# Recognizing an acidic surface with a helical minibinder

This site on a Hemophilus-specific protein from Pasteurellaceae poses a mixed chemical problem. Its strands and loops carry many carboxylates, which are costly to remove from water, beside a few aromatic and aliphatic side chains. A binder has to accommodate both.

Target sequence: MSNYVKTELSEQFRIVAVEFDLEDNRIFELGERINAEYEVAYMNGYNWAAFLRAYLSIYRPSLLELLEEDPEAECYYVTYPLSEKSKEKARELKNIIVYLVENEDEILNFIGEHIDNIEWD

Starting minibinder, 78 residues: SIPPEIHEAGERLAAELVDELEGASQEERADTLVARLAAEFGADSPEQKALIEKEAIEVVLRMRRRIGRRRKAAGLPQ

Folding the sequences together gives this model.
Amino acid sequence: MSNYVKTELSEQFRIVAVEFDLEDNRIFELGERINAEYEVAYMNGYNWAAFLRAYLSIYRPSLLELLEEDPEAECYYVTYPLSEKSKEKARELKNIIVYLVENEDEILNFIGEHIDNIEWD
Amino acid sequence: SIPPEIHEAGERLAAELVDELEGASQEERADTLVARLAAEFGADSPEQKALIEKEAIEVVLRMRRRIGRRRKAAGLPQ
């Protein structure tokens, strides 16, 4: 049921990735509801990256360590260098995304409290 | 980190080449992208070469994601 986000390992490129598909109908509709509350939050991949960066900096700052972001309009995509620790970090990040998608009020409350401190661009 | 002009070229190339490279292996995709970025920016120093190779990997990964989204939208196997 939460197939809109996955972790991927690439031995060839020595990375572990988290890929969050923003074209999934549930995620697209969630983004529209967030945008209805906050005009700045279009909730494309760049906006999800900005929100998650802010959210993680407060609640799970260790997950930002060595994290590289390469979002697209249609996708939130991030990588860690491959290691056993980064496999665990990627799984934790995936679980946090699932939690937030399933607890929309936490997203809305966080954005409302931090709207001036989220780097939406 | 990758200079903005190289990153922007990588984004452009991902869009331009996705159809041409859909059937290619990841190695063929990477080789093509390295060649295209090197032609545009030069690869005459180890530092420049490393930046081009890093961006090429990112472009390969963007292409794979784009191809995957297209196949999902078309009802095709990923």
């Amino acid at each position: 049921m939460s197939n809109y986000v996955k972790t991927e390992l690439s031995e060839q490129f020595r990375i572990v990735a988290v890929e969050f598909d923003l074209e999934d109908n549930r995620i697209f509709e969630l983004g529209e509801r967030i945008n209805a509350e906050y005009e700045v939050a279009y909730m494309n991949g760049y906006n999800w990256a900005a929100f998650l960066r802010a959210y993680l900096s407060i609640y799970r700052p260790s997950l930002l360590e060595l994290l590289e972001e390469d979002p697209e309009a249609e996708c939130y995509y991030v990588t860690y260098p491959l290691s056993e620790k980064s496999k665990e970090k990627a799984r934790e990040l995936k679980n946090i995304i699932v939690y937030l998608v399933e607890n929309e009020d936490e997203i809305l409350n966080f954005i409302g409290e931090h709207i001036d401190n989220i780097e939406w661009d | 980190s990758i200079p903005p002009e190289i990153h922007e070229a990588g984004e452009r190339l991902a869009a331009e080449l996705v159809d041409e490279l859909e059937g290619a292996s990841q190695e063929e995709r990477a080789d093509t992208l390295v060649a295209r970025l090197a032609a545009e920016f030069g690869a005459d120093s180890p530092e420049q070469k490393a930046l081009i190779e890093k961006e090429a990997i990112e472009v390969v990964l963007r292409m794979r994601r784009r191809i995957g989204r297209r196949r999902k939208a078309a009802g095709l196997p990923q």

All structures and outcomes here are computed predictions, not measurements. Each mutant is built on the running best, initially the starting design, and ranked against it. Mutations are always in the binder.

## 1. R66->E

Binder R66, in helix 3, forms a salt bridge with target E72. The predicted effect of R66->E is a large impairment. No reliable bound arrangement emerges, probably because the new carboxylate is repelled by the target's acidic loop.

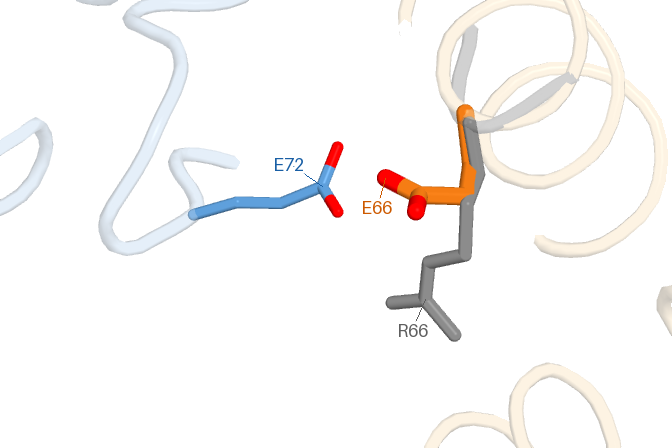
R66->E overlaid on the earlier pose near target E72, with the old side chain gray, the new one orange and the target blue. These views use one predicted model apiece and draw its polar contacts as dashes; the description keeps to bonds found in a majority of the models.

## 2. L61->A

L61, in helix 3, rests against target F13 and I15. The computed outcome for L61->A is a heavy loss. The binder cannot be placed with confidence, and alanine is presumably too short to cover this hydrophobic patch.

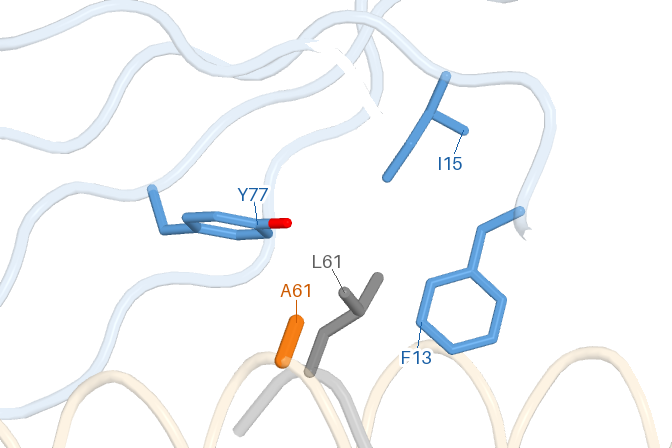
L61->A beside target F13, I15 and Y77.

## 3. Q26->L and R65->K

Q26, in helix 2, grazes target Q12 and F13. R65, in helix 3, lies against target E19 and Y77, pairs with D70 and E72, and hydrogen-bonds to the D70 backbone. What these mutations do is sharply reduce predicted binding, leaving no dependable pose. Lysine may be unable to reproduce arginine's network, though the pair does not separate the two effects.

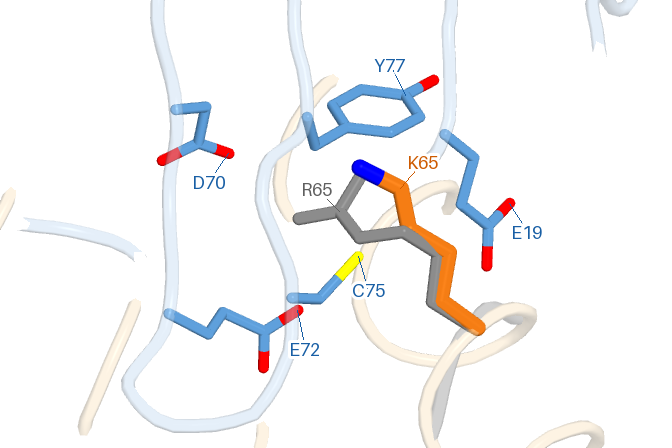
R65->K overlaid on the earlier pose among target E19, D70, E72 and Y77.

## 4. Q26->L

Q26, at the edge of target Q12 and F13, now changes alone. Modelled engagement persists about unchanged. Leucine settles against F13 without evident benefit, which points to R65->K as the damaging mutation in mutant 3.

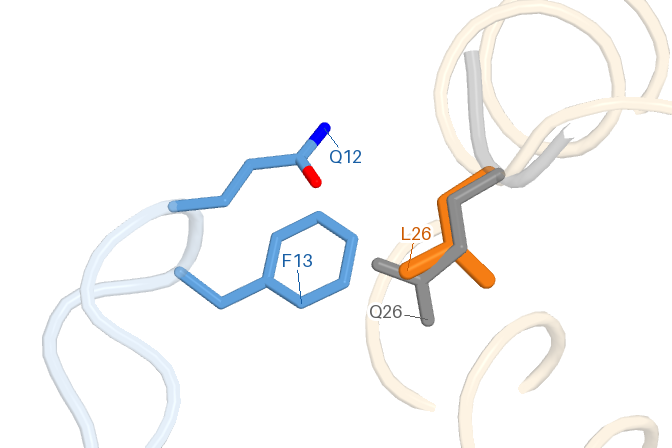
Q26->L beside target Q12 and F13.

## 5. Q26->R and V60->S

Q26 skims target Q12 and F13, while V60 in helix 3 presses on F13. The prediction for this pair is a severe impairment, with no trustworthy complex. Serine plausibly removes nonpolar cover from the ring, but the arginine may also contribute.

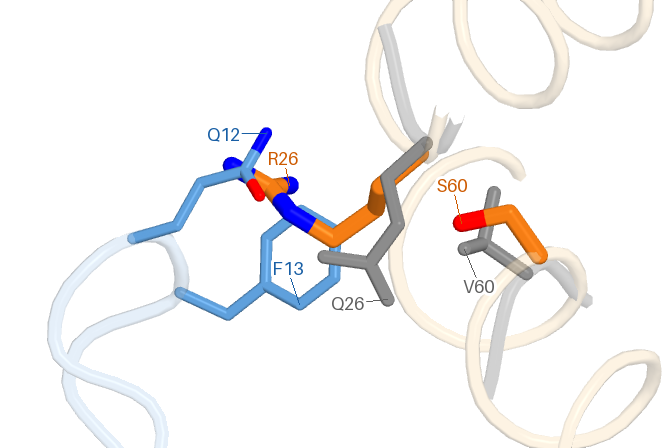
Q26->R and V60->S overlaid on the earlier pose near target Q12 and F13.

## 6. E58->R

E58, in helix 3, sits near the like charges of target E68 and D70. Against the running best, the computed outcome for E58->R is a large gain, and it is carried forward. R58 lies along target D70 and forms a salt bridge with it. Binder R62 adds contacts with target E72 and the P71 backbone, and binder Q26 closes on target F13. Turning repulsion into attraction probably explains the gain.

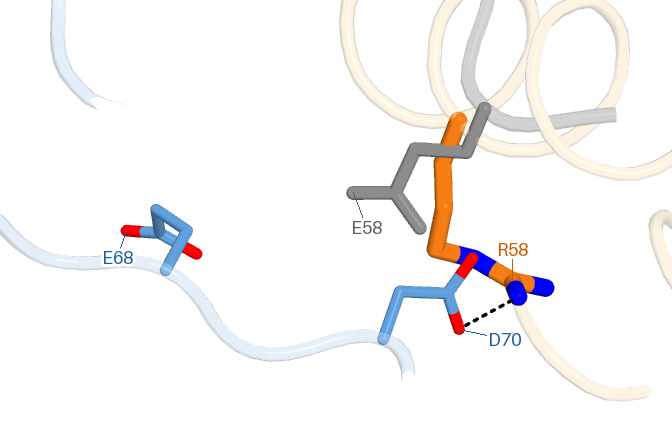
E58->R beside target E68 and D70.

## 7. A30->Y and R66->Q

A30, in helix 2, touches target F13, and R66 pairs with target E72. Together the mutations boost predicted binding, and both are kept. Y30 still contacts F13, while Q66 scarcely reaches E72. The larger ring may help, although neither mutation is isolated. The salt bridge at 66 appears dispensable, supporting repulsion as the problem in mutant 1.

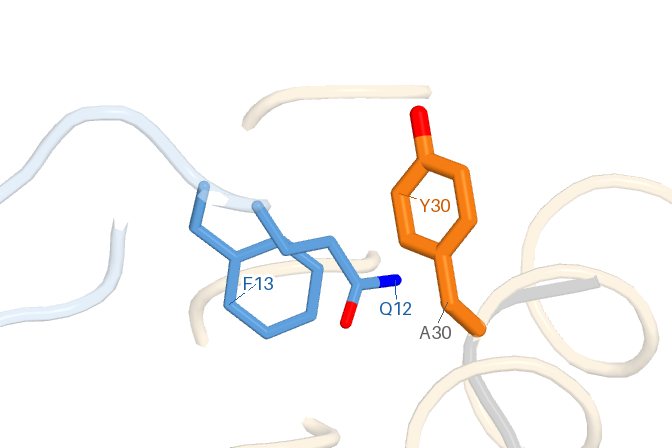
A30->Y beside target Q12 and F13.

## 8. A14->L and V18->I

A14 and V18 lie in helix 1 and make no lasting contact with the target. Modelled engagement intensifies, and this mutant becomes the running best. Neither new residue contacts the target steadily, though binder Q66 gains a hydrogen bond to target E72. Better packing within the binder is possible, but the contacts do not establish a cause.

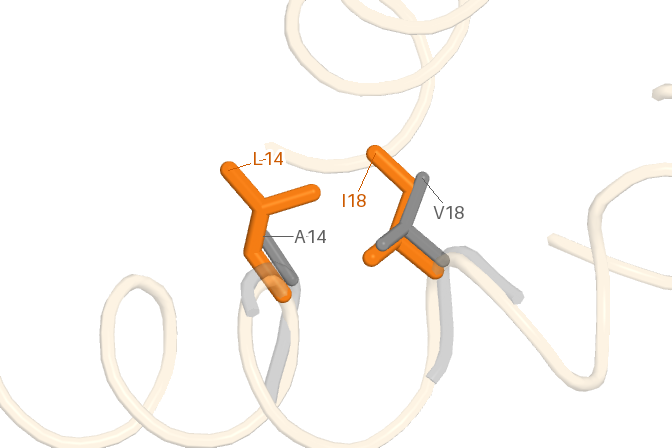
A14->L and V18->I, with no target residue close enough to draw.

## 9. I57->Y and R64->Y

In helix 3, I57 leans on target F13 and R64 forms a salt bridge with target E8. A large impairment is predicted. Y57 keeps the F13 contact and hydrogen-bonds to its backbone, but Y64 finds no steady partner. Binder Q26 also loses a hydrogen bond to target Q12, and binder L61 its contact with target Y77. The missing charge pair or the added bulk could be responsible.

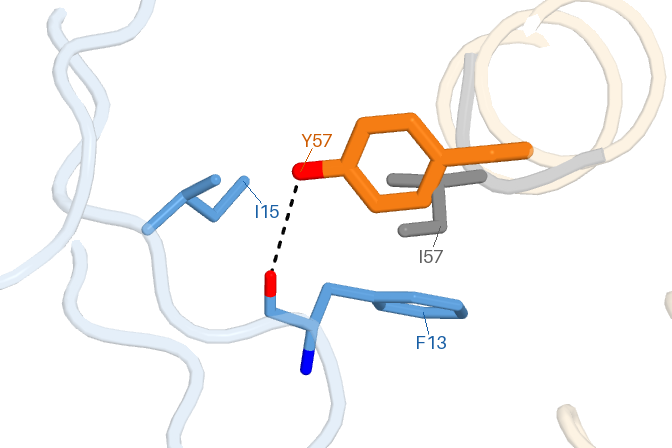
I57->Y beside target F13 and I15.

## 10. Y30->T and R65->Q

Y30 contacts target F13, and R65 links target E19, D70, E72 and Y77. The computed outcome is a steep loss, with no convincing placement of the binder. Removing R65 is the likelier cause, as in mutant 3, although threonine is not tested alone.

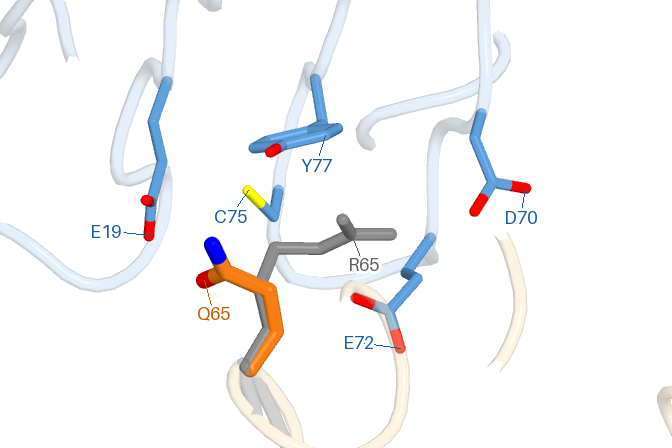
R65->Q overlaid on the earlier pose among target E19, D70, E72 and Y77.

## 11. Y30->V

Y30 sits against target F13. What Y30->V does is leave predicted binding much as it was, so tyrosine stays. Valine maintains that contact, while binder L61 and R65 slip from target Y77 and E19, respectively. Position 30 apparently does not need an aromatic ring.

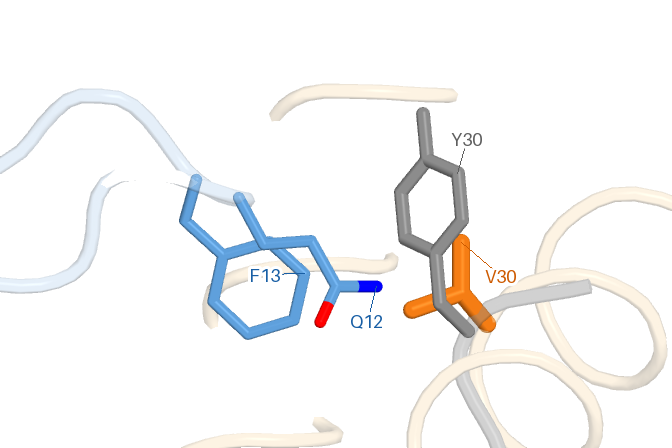
Y30->V beside target Q12 and F13.

## 12. E27->V and R58->P

E27, in helix 2, brushes target Q12, and R58 pairs with target D70. Modelled engagement wanes sharply. V27 remains peripheral and P58 hardly reaches D70. Binder K54 and R62 lose contacts with target E68, P71 and E72, although binder Q26 and R64 gain links to target S10 and E19. Proline removes a salt bridge and probably distorts helix 3, making it the stronger suspect.

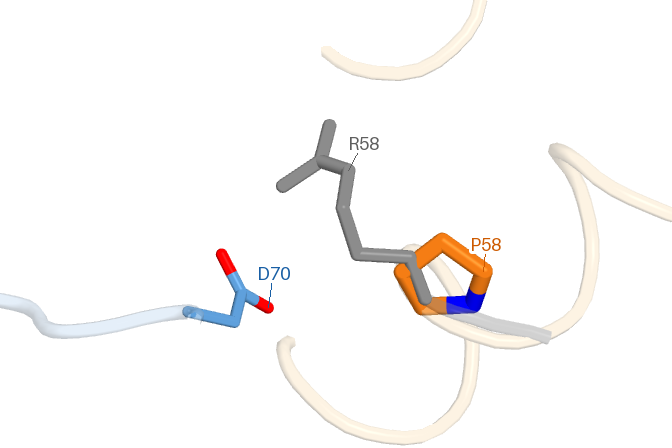
R58->P beside target D70.

## 13. D44->S and K54->H

D44 occupies a binder loop without steady target contact, while K54 in helix 3 forms a salt bridge with target E68. The prediction is a wash, and neither mutation is kept. S44 stays uninvolved, and binder R65 loses touch with target E19. H54 rests on E68 and hydrogen-bonds to it, perhaps compensating for the salt bridge.

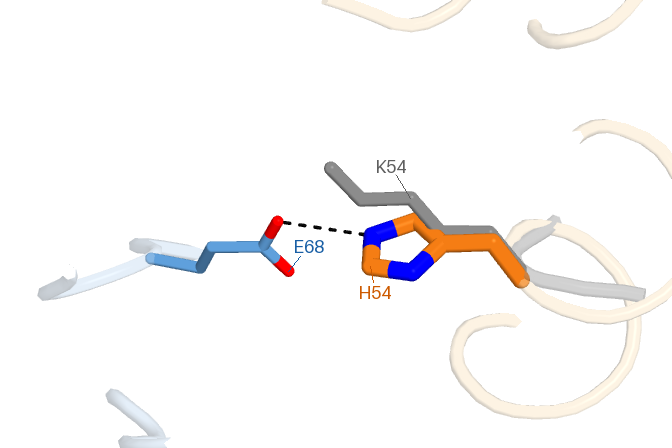
K54->H beside target E68.

## 14. R58->M and R69->K

R58 pairs with target D70, and R69, further along helix 3, with target E72 and E74. The computed outcome is a large loss. M58 touches target D70 and Y77 but offers no charge, and K69 switches to target E23. Binder R62 and R65 both lose their hydrogen bonds to the target backbone, suggesting a loosened hold on the acidic loop from either or both mutations.

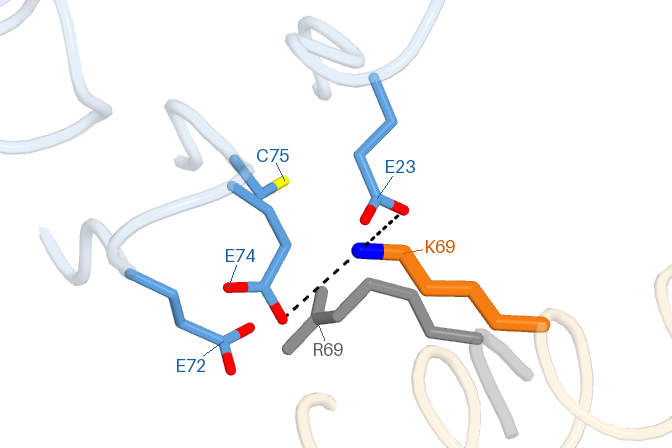
R69->K among target E23, E72 and E74.

## 15. L61->Y and R64->N

In the running best, L61 contacts target F13 and Y77, and R64 pairs with target E8. These mutations greatly reduce predicted binding. Y61 meets target F13 and I15 and hydrogen-bonds to S10, while N64 has no stable partner. Binder V60 leaves target F13, and binder Q26 loses its hydrogen bond to target Q12. Both crowding and the lost salt bridge are plausible causes.

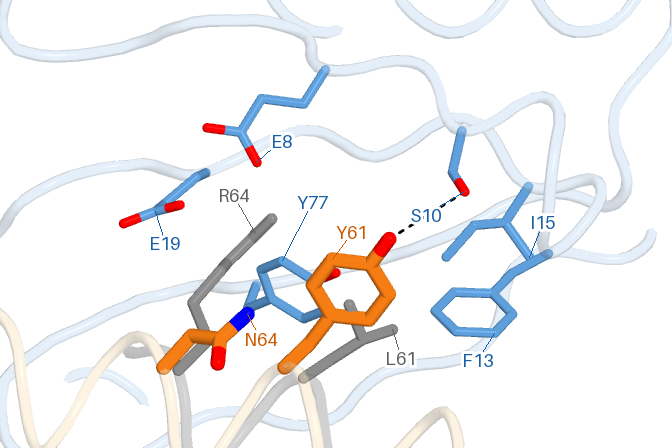
L61->Y and R64->N among target E8, S10, F13, I15 and Y77.

## 16. R62->H

R62, in helix 3, pairs with target D70, hydrogen-bonds to the P71 backbone and lies against E72. Modelled engagement wanes. Histidine touches and hydrogen-bonds to both acids, but the salt bridge and backbone bond disappear. Binder R65 also leaves target E19, and binder Q66 loses its bond to target E72. A shorter, mostly neutral side chain seems less suited to this loop.

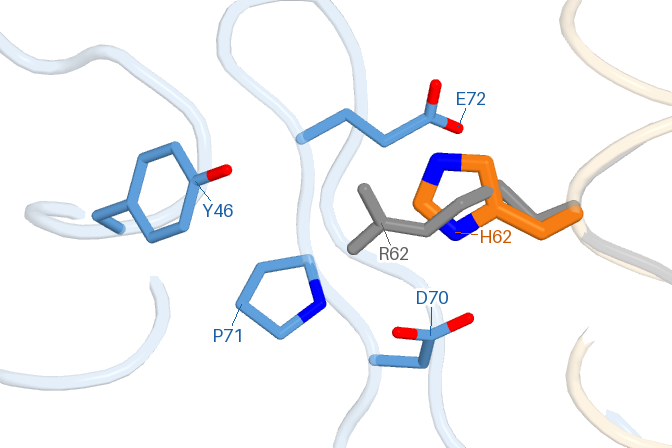
R62->H among target Y46, D70, P71 and E72.

## 17. I57->Q

I57 rests on target F13. I57->Q is a predicted wash, and isoleucine stays. Glutamine also lies against the ring, suggesting that its methylene groups supply enough contact here.

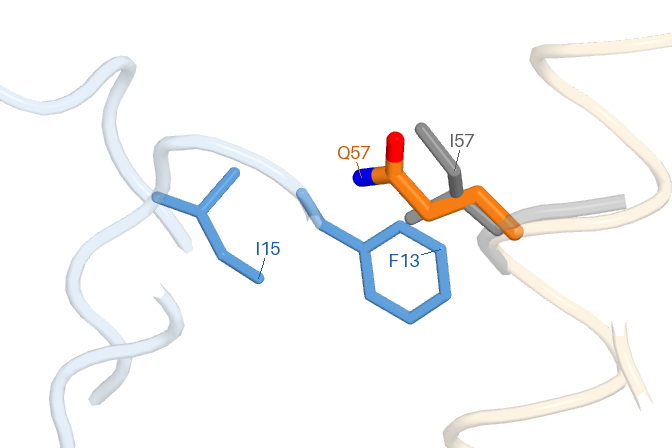
I57->Q beside target F13 and I15.

## What the target asks of a binder

The best design overall is mutant 8, which carries A14->L, V18->I, A30->Y, E58->R and R66->Q. It ranks far above the start in predicted binding and has a confidently modelled interface.

Final sequence: SIPPEIHEAGERLLAELIDELEGASQEERYDTLVARLAAEFGADSPEQKALIEKEAIRVVLRMRRQIGRRRKAAGLPQ

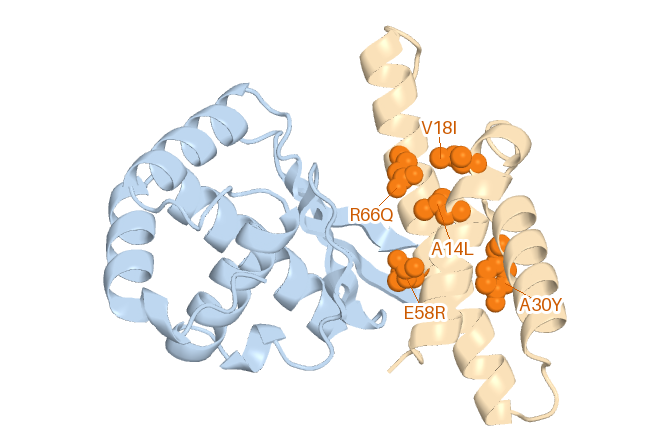
The final complex, with the target pale blue, the binder pale orange and side chains that differ from the start as orange spheres.

The predictions favor a positively charged helix 3 laid along the target's acids. Arginines at binder positions 58, 62, 65 and 69 hold the target stretch from D70 to E74, with single mutations supporting 58 and 62 most directly. Even lysine appears inadequate at 65. Binder K54, R64 and K72 add salt bridges to target E68, E8 and D21, respectively, although histidine is tolerated at 54, as is glutamine at 66.

Around target F13, the predictions favor leucine at binder position 61 and probably valine at 60, while 26, 30 and 57 accept more varied side chains. Larger aliphatic residues at 14 and 18 are favored as a pair, perhaps indirectly. The predictions argue against acids at 58 or 66, alanine at 61 and histidine at 62. On the weaker evidence of paired mutations, they also discourage proline within helix 3 and the replacement of R64 or R69.